# Tuning a minibinder against a PemK/MazF toxin

The starting design is an 81-residue minibinder that lays two helices against its target, a type II toxin-antitoxin system PemK/MazF family toxin from Actinomycetota.

Target sequence: MNRGDVYSIILPQNAGHEISGKRFAVILQSDAFLPRSVVIIAPTSQSARPIVLRPQIEIGGDITRVVLDQVRAVSIDRLKDHIGTIEVHEQWAIDDAIRALFGLN

Starting binder: EMTIKEYFKEEWELALSFLRNLNKALEEAGIKPFSPEEMEKLKAAFAKRQTKNVRRVLREEGYSEEEIEELLKELEEIQKQ

The two are predicted to dock like this:
Amino acid sequence: MNRGDVYSIILPQNAGHEISGKRFAVILQSDAFLPRSVVIIAPTSQSARPIVLRPQIEIGGDITRVVLDQVRAVSIDRLKDHIGTIEVHEQWAIDDAIRALFGLN
Amino acid sequence: EMTIKEYFKEEWELALSFLRNLNKALEEAGIKPFSPEEMEKLKAAFAKRQTKNVRRVLREEGYSEEEIEELLKELEEIQKQ
């Protein structure tokens, strides 16, 4: 398990308008902190608006977006199938979105 | 359909949401969360970068310096929440 890996996941229906149910999740946590019993992920959504904190990726030939604003910790047991790893340019897009947040170059 | 002001407001709100959710996720993962002072510094850093990026994009899109200054005043108000 590495940063940028994509897993299938079942997210609980909690409060509000959070993404729930069967989804894909991108591992955001640094490899230095993996493996762990709780991992930091961002869910994906095909209906998400195209905003800088929601970079586009491709999973299984389908276009989707990484919803970084819904970053959350999940039990590793919720990560089901390893689908793949995002491409390097997709990792750069996620990194750029996070760098913009922290005022980095 | 979305105005420039509406886009920057949504971007700002999503950045704040990301910071809050990230801090919660760090705490739940057993990683030291950012202190309130650190959170304020991160907000200020994002505001500064957002202002710089908005100015650059508006210049590339051909806006006059007068139009840019008016839009940046609106952005500054949005960044006050």

The binder's first helix runs from the target's Arg49–Val52 loop segment, past Leu68–Val71, to the strand residues Ile40, Arg72 and Ala73. Its second helix rests on the target's C-terminal end, Ala100 to Leu104. All structures and binding effects here are computed estimates, and only experiments could confirm them.

Each design makes one or more swaps in the binder and is compared with the reference, meaning the best design so far.

1. Q: The binder's Ala25, in the first helix, sits against the target's Ile40, Arg72 and Ala73, while its loop residue Phe34 has no steady contact. Will Ala25Glu with Phe34Ile let it engage the target more strongly? A: No, less strongly by prediction, and no convincing bound structure emerges. Glutamate may be too large and charged for the alanine's spot, but either swap could be responsible.

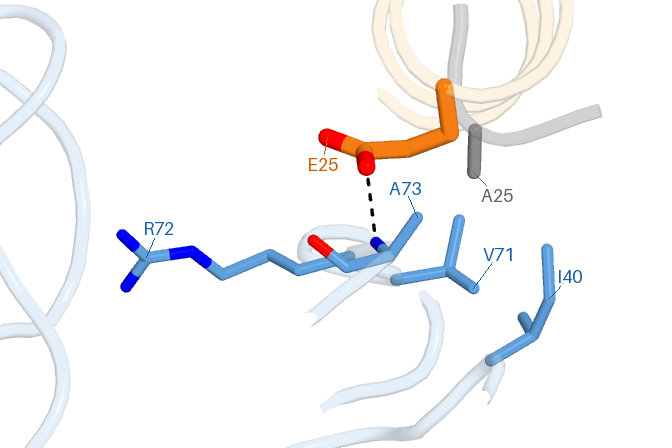
Ala25Glu beside the target's Ile40, Val71, Arg72 and Ala73, with the old side chain gray, the new one orange and target residues blue. Only one of the repeated predictions is pictured each time, with dashes for its possible hydrogen bonds; the text counts only contacts that most of the models share.

2. Q: Glu11, in the binder's first helix, leans on the target's Val52. True or false: Glu11Leu changes predicted binding very little. A: False; computed binding deteriorates, and the binder's placement becomes uncertain. Leucine looks like a natural partner for valine, but glutamate's polar tip may matter beside this loop.

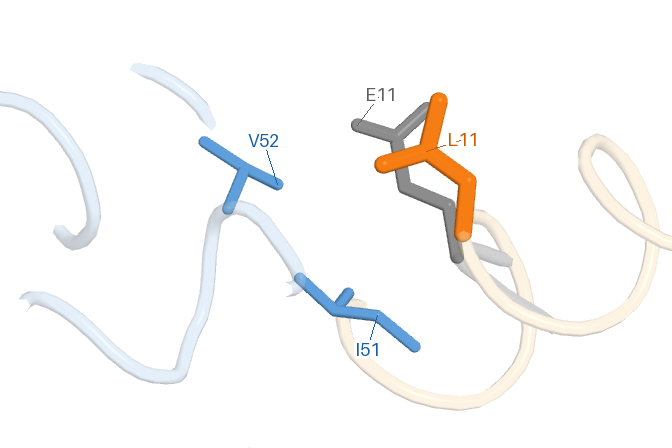
Glu11Leu overlaid on the reference, near the target's Ile51 and Val52.

3. Q: One turn along, the binder's Leu14 presses on the target's Ile51 and Asp69. Real talk, is Leu14Ala bad news for binding? A: No, very good news: predicted binding rises sharply, and this becomes the reference. Ala14 touches only Asp69, while the binder's Glu10 gains packing on the target's Arg49 and a salt bridge to its Arg54. Binder Glu11 lets go of target Val52, and a hydrogen bond to target Leu104 disappears. Perhaps the smaller side chain lets the helix settle more comfortably.

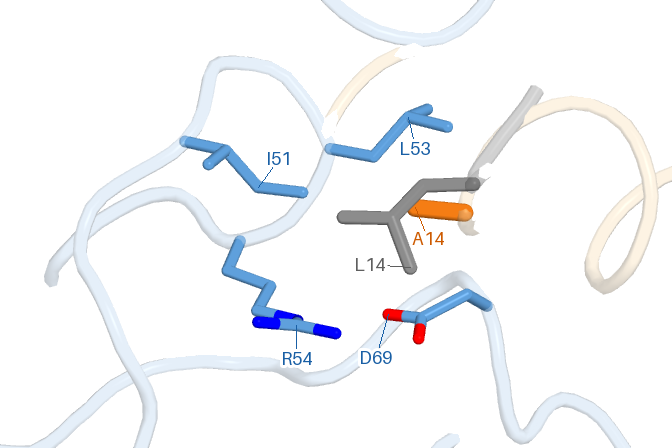
Leu14Ala among the target's Ile51, Leu53, Arg54 and Asp69.

4. Q: Ala45, in the binder's second helix, makes no lasting contact. Imagine a version that differs from the reference only by Ala45Met. How would its affinity compare? A: Predicted affinity is roughly unchanged, so the swap is not kept. Met45 reaches the target's Phe102 and binder Glu11 regains Val52, but binder Leu19 loses the target's Leu101. These changes may offset one another.

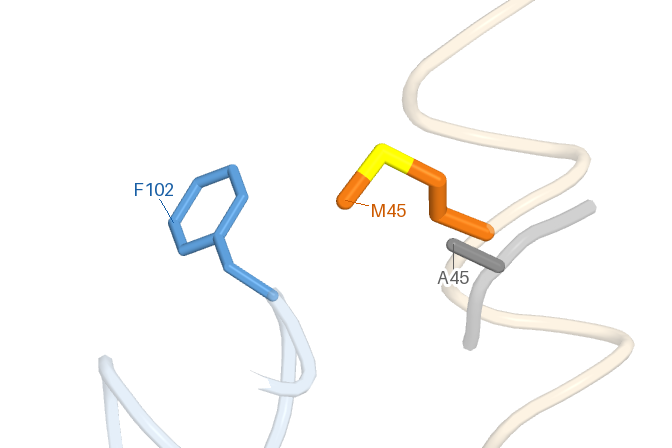
Ala45Met and the target's Phe102.

5. Q: The binder's Phe18, midway along the first helix, nestles among the target's Leu68, Asp69, Val71, Leu101 and Phe102. Would you kindly tell me whether Phe18His is a gain or a loss? A: Seemingly a heavy loss in predicted binding, with no dependable bound arrangement. Histidine keeps a ring, but its polar nitrogens probably find few partners in this largely hydrophobic pocket.

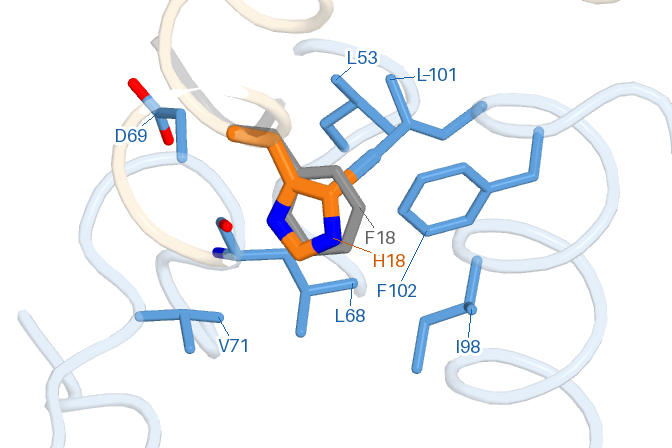
Phe18His with the target's Leu53, Leu68, Asp69, Val71, Ile98, Leu101 and Phe102.

6. Q: In the binder's first helix, Ala15 grazes the target's Leu53 and Leu101, and Leu22 brushes its Val71 and Phe102. Will Ala15Val with Leu22His strengthen the grip? A: No, the modelled grip is far weaker, and the binder cannot be placed reliably. Branched valine could crowd its neighbours, and histidine brings polarity to a greasy surface. Their effects cannot be separated here.

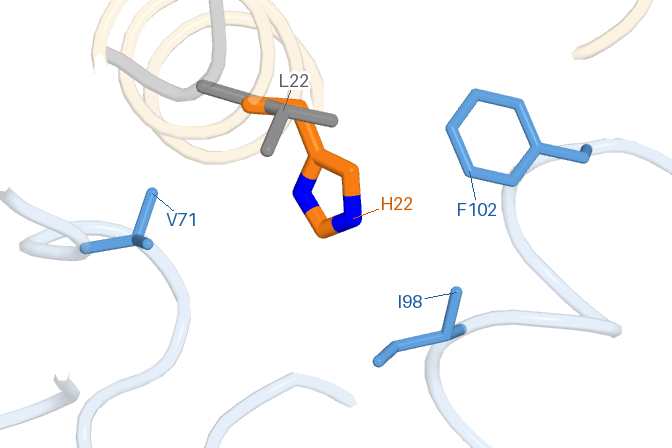
Leu22His overlaid on the reference, near the target's Val71, Ile98 and Phe102.

7. Q: The binder's Tyr7 rests on the target's Ile51, and Ala15 skims Leu53 and Leu101. In its second helix, Glu38 has no steady partner and Phe46 meets the target's Leu101. True or false: combining Tyr7Asp, Ala15Gly, Glu38Lys and Phe46Ile changes predicted binding very little. A: False; computed binding improves, and all four swaps enter the reference. Ile46 contacts both Leu101 and Phe102, Gly15 still skims the same leucines, and Asp7 and Lys38 hold no steady contact. Binder Glu11 now packs against Ile51 and Val52 and hydrogen-bonds to the Val52 backbone, while Leu19 loses Leu101. Smaller side chains may allow a closer fit, but no single swap can take the credit.

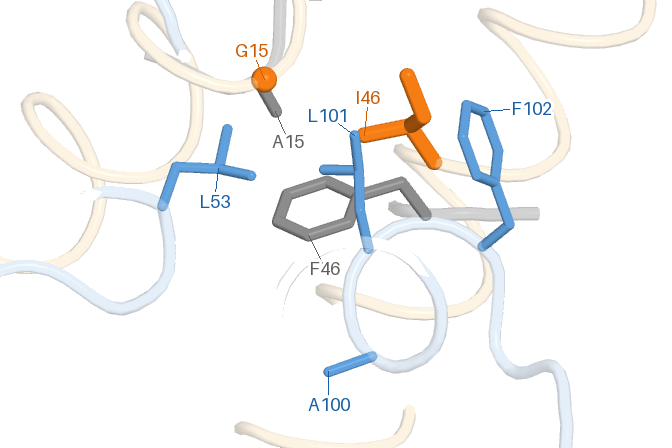
Phe46Ile and Ala15Gly near the target's Leu53, Ala100, Leu101 and Phe102.

8. Q: The binder's Ile46 lies against the target's Leu101 and Phe102. Real talk, is Ile46Val bad news? A: No, it's neutral news for predicted binding, and isoleucine stays. Valine keeps both contacts, although binder Phe18 slips off Phe102. A slightly shorter branched hydrophobe seems sufficient here.

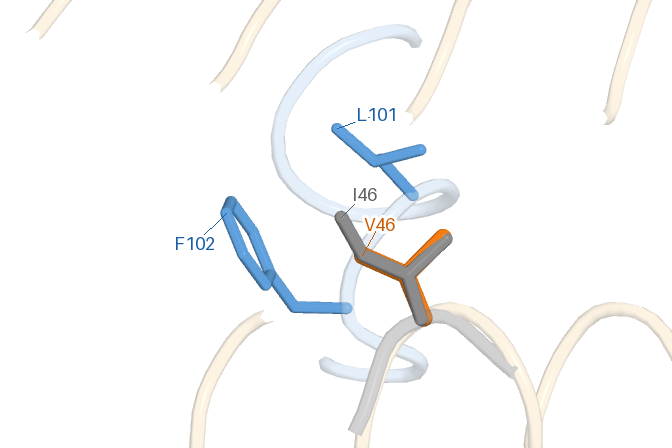
Ile46Val beside the target's Leu101 and Phe102.

9. Q: The binder's Leu22 lightly touches the target's Val71, and Ala29, at the end of the first helix, meets its Ile40. Imagine a version with Leu22Ala and Ala29Tyr. How would its affinity compare? A: Predicted affinity is lower than the reference's. Tyr29 spreads over the target's Phe33, Arg36, Val38 and Ile40, with hydrogen bonds to its Gln29, Phe33 and Arg36. Ala22 still grazes Val71, but binder Ala25 loses Ile40. The tyrosine may prop the helix away, or losing leucine may cost more than the new contacts repay.

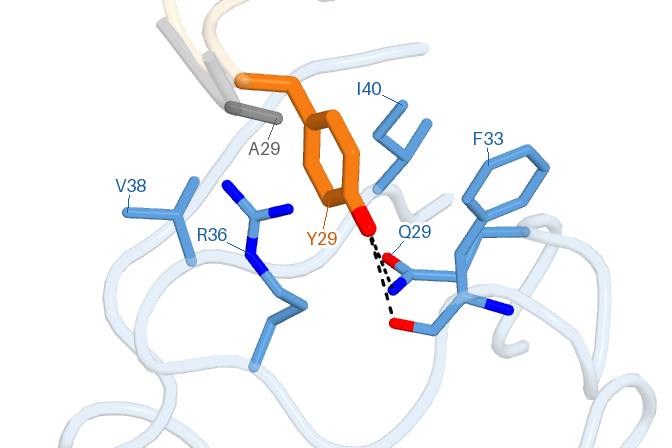
Ala29Tyr among the target's Gln29, Phe33, Arg36, Val38 and Ile40.

10. Q: The binder's Glu11 contacts the target's Ile51 and Val52, including that backbone hydrogen bond, and Ile46 covers its Leu101 and Phe102. Would you kindly judge Glu11Ala with Ile46Met a gain or a loss? A: Seemingly a loss in computed binding. Met46 keeps both partners, binder Phe18 loses Phe102, and Ala11 holds nothing steadily. Glutamate's removal is the likelier cause, since leucine there also fared worse, though methionine may contribute.

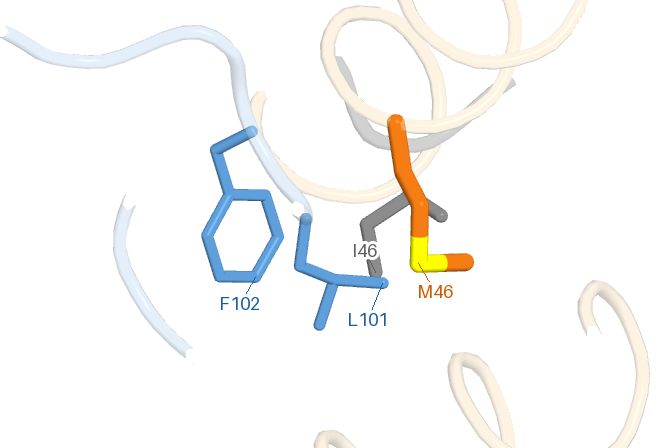
Ile46Met against the target's Leu101 and Phe102.

11. Q: The binder's Phe18 now touches the target's Leu53, Leu68, Asp69, Val71, Ile98, Leu101 and Phe102. Will Phe18Asn let it engage more strongly? A: No, far less strongly in the prediction, which settles on no clear complex. Asparagine is small and polar. Together with the histidine result, this suggests that the pocket needs a large nonpolar occupant.

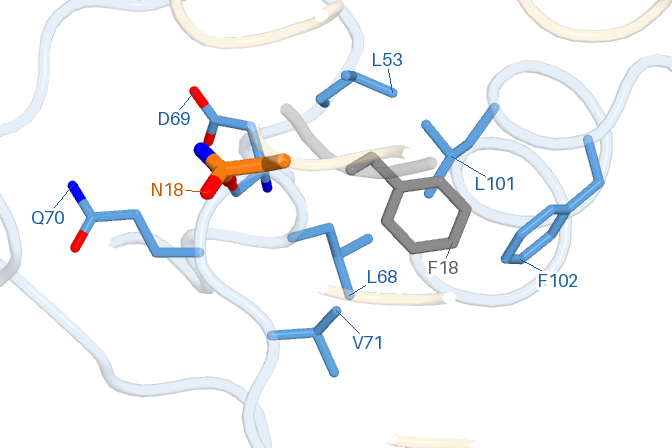
Phe18Asn with the target's Leu53, Leu68, Asp69, Gln70, Val71, Leu101 and Phe102.

12. Q: The binder's Ala45 still has no steady partner. True or false: in the current reference, Ala45Met changes predicted binding very little. A: False; modelled binding improves, and Met45 is carried forward. It again reaches the target's Phe102, which binder Phe18 gives up. The same swap was neutral in design 4, so its value appears to depend on context. Having isoleucine next door in place of phenylalanine may help, though three other positions also differ.

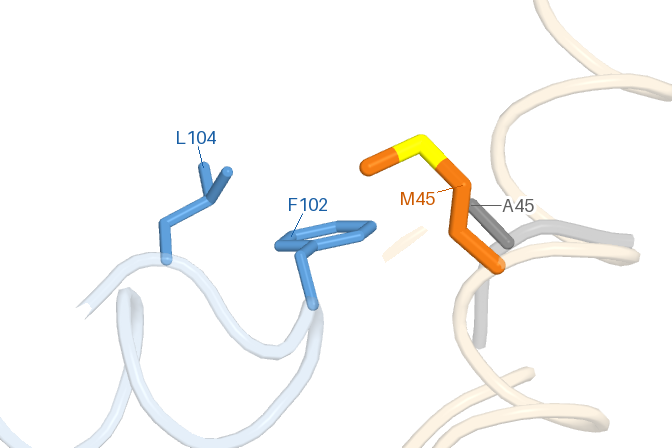
Ala45Met near the target's Phe102 and Leu104.

13. Q: Ser17, in the binder's first helix, just reaches the target's Asp69. Real talk, is Ser17Ala bad news? A: No, predicted binding holds about level, so serine stays. Alanine makes the same faint contact, suggesting that the hydroxyl adds little. Binder Glu10 picks up a salt bridge to target Arg54, and binder Arg49 a hydrogen bond to the target's Ala100 backbone, without evident benefit.

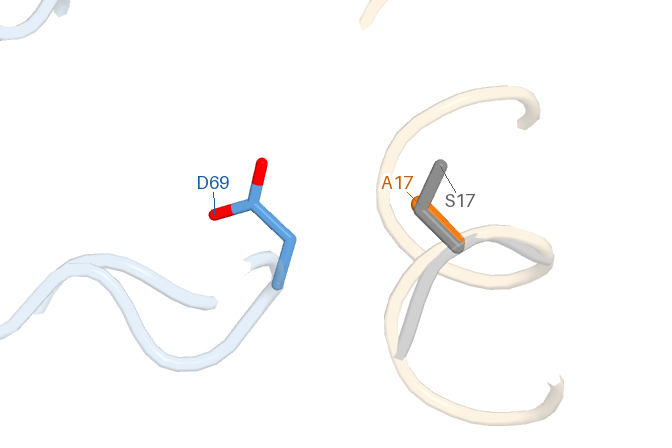
Ser17Ala next to the target's Asp69.

14. Q: Neither Glu1, at the binder's N-terminus, nor Arg20, in its first helix, steadily touches the target. Imagine a version with Glu1Ser and Arg20Leu. How would its affinity compare? A: Predicted affinity is higher, making this the reference. Neither new residue holds a target contact. Binder Phe18 loses Asp69, and the links to the target's Arg54 and Ala100 appear, as they did in the neutral design 13. The contacts therefore don't explain the gain.

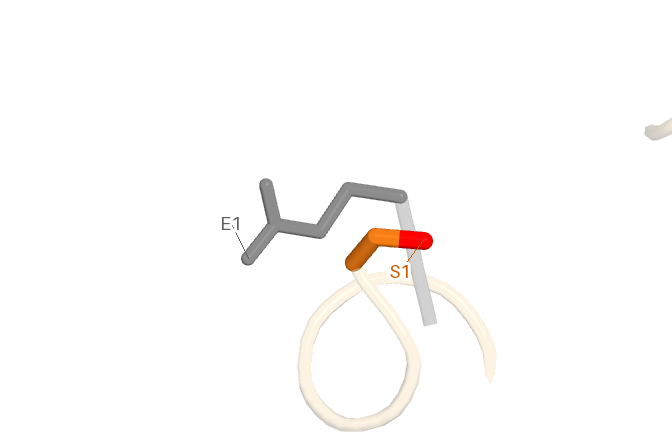
Glu1Ser, with no target residue close enough to draw.

15. Q: Gln50, in the binder's second helix, has no lasting target contact. Would you kindly say whether Gln50Ala is a gain or a loss? A: Seemingly a loss in predicted binding. Alanine makes no steady contact either, but binder Glu10 loses its salt bridge to target Arg54. The effect is presumably indirect, perhaps through how the binder's helices sit together.

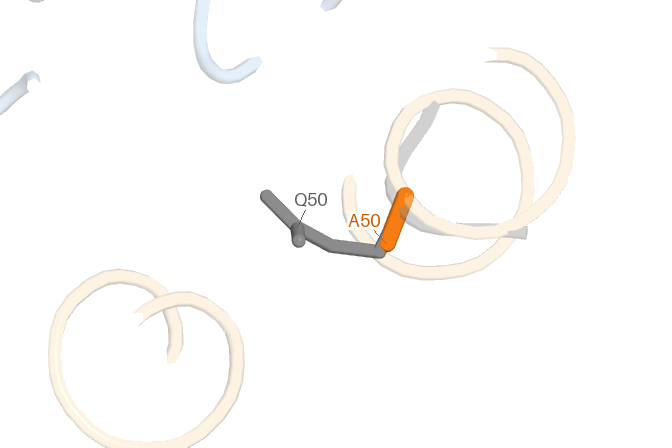
Gln50Ala, with no target residue within drawing range.

16. Q: The binder's Met2, in the first helix, and Glu37, in the second, both lack steady target partners. Will Met2Leu with Glu37Lys make it engage more strongly? A: No, less strongly as modelled. Neither replacement gains a partner, and the binder's loop residue Ile31 loses the target's Gln29. That small change leaves the cause unclear.

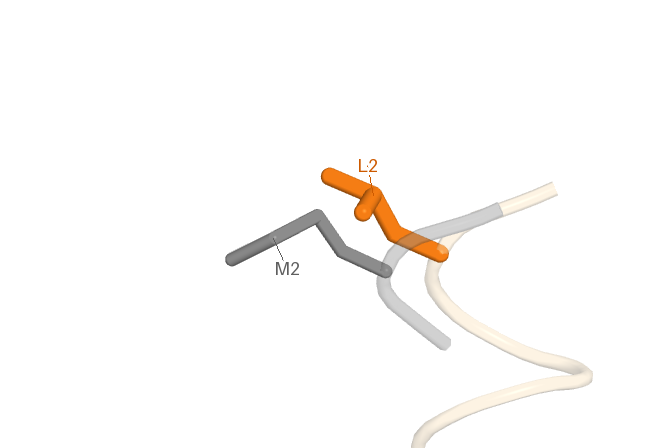
Met2Leu, with no target residue near enough to show.

17. Q: The binder's Ala25 rests on the target's Ile40, Arg72 and Ala73. True or false: Ala25Pro changes predicted binding very little. A: False; computed binding deteriorates severely, leaving no trustworthy placement. Proline lacks the backbone hydrogen that a helix needs, and probably distorts this one right where it meets the target's strands.

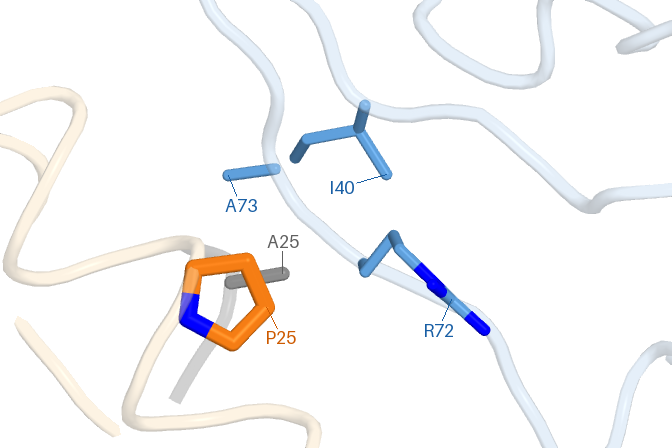
Ala25Pro facing the target's Ile40, Arg72 and Ala73.

18. Q: The binder's Arg49, in the second helix, hydrogen-bonds to the target's Ala100 backbone and lies against Gly103. Real talk, is Arg49Gly bad news? A: Yes, predicted binding suffers badly. Glycine holds no contact and the binder shifts, with Phe18, Leu22 and Ile31 losing the target's Leu53, Val71 and Gln29 respectively. Arginine likely pins the binder to the end of the target's helix, and glycine may also loosen the binder's own.

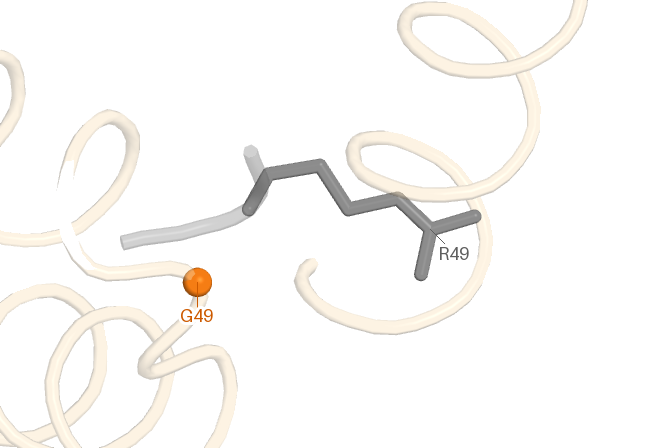
Arg49Gly, with the reference overlaid on the variant and no target residue close enough to draw.

The best design overall is design 14, which carries Glu1Ser, Tyr7Asp, Leu14Ala, Ala15Gly, Arg20Leu, Glu38Lys, Ala45Met and Phe46Ile. Its interface is confidently modelled, and its predicted binding is far better than the starting design's.

Final binder: SMTIKEDFKEEWEAGLSFLLNLNKALEEAGIKPFSPEKMEKLKAMIAKRQTKNVRRVLREEGYSEEEIEELLKELEEIQKQ

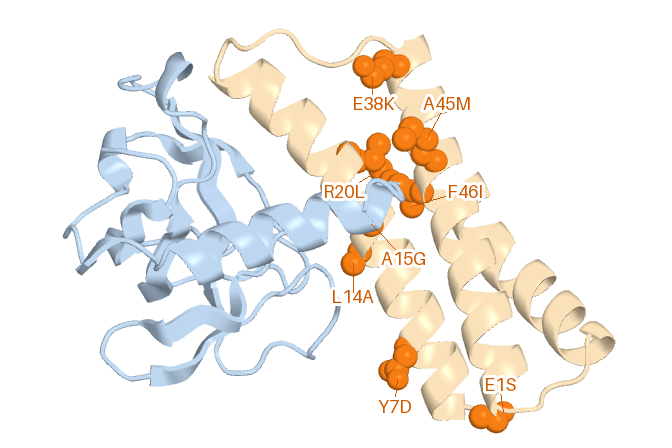
The whole final complex, with the target pale blue, the binder pale orange and side chains that differ from the start as orange spheres.

So what does this target want? The predictions favor a large nonpolar anchor, binder Phe18, in the pocket lined by the target's Leu53, Leu68, Val71, Ile98 and Leu101. They favor hydrophobic cover for the target's Phe102 from binder Leu42, Met45 and Ile46, with valine serving about as well at 46. Alanine suits binder positions 14 and 25, where the first helix passes close to the target.

Polar contacts frame that core. In the final model, binder Arg49 hydrogen-bonds to the target's Ala100 backbone, Glu11 to Val52's and Asn21 to Asp69's. Binder Asp7 and Glu10 form salt bridges with the target's Arg49, and Glu10 also with its Arg54.

The predictions argue against polar residues at binder position 18, leucine at 14, proline at 25, and giving up Glu11 or Arg49. They also advise care with residues that lack target contacts, such as Gln50, and against assuming that more contacts mean a better design.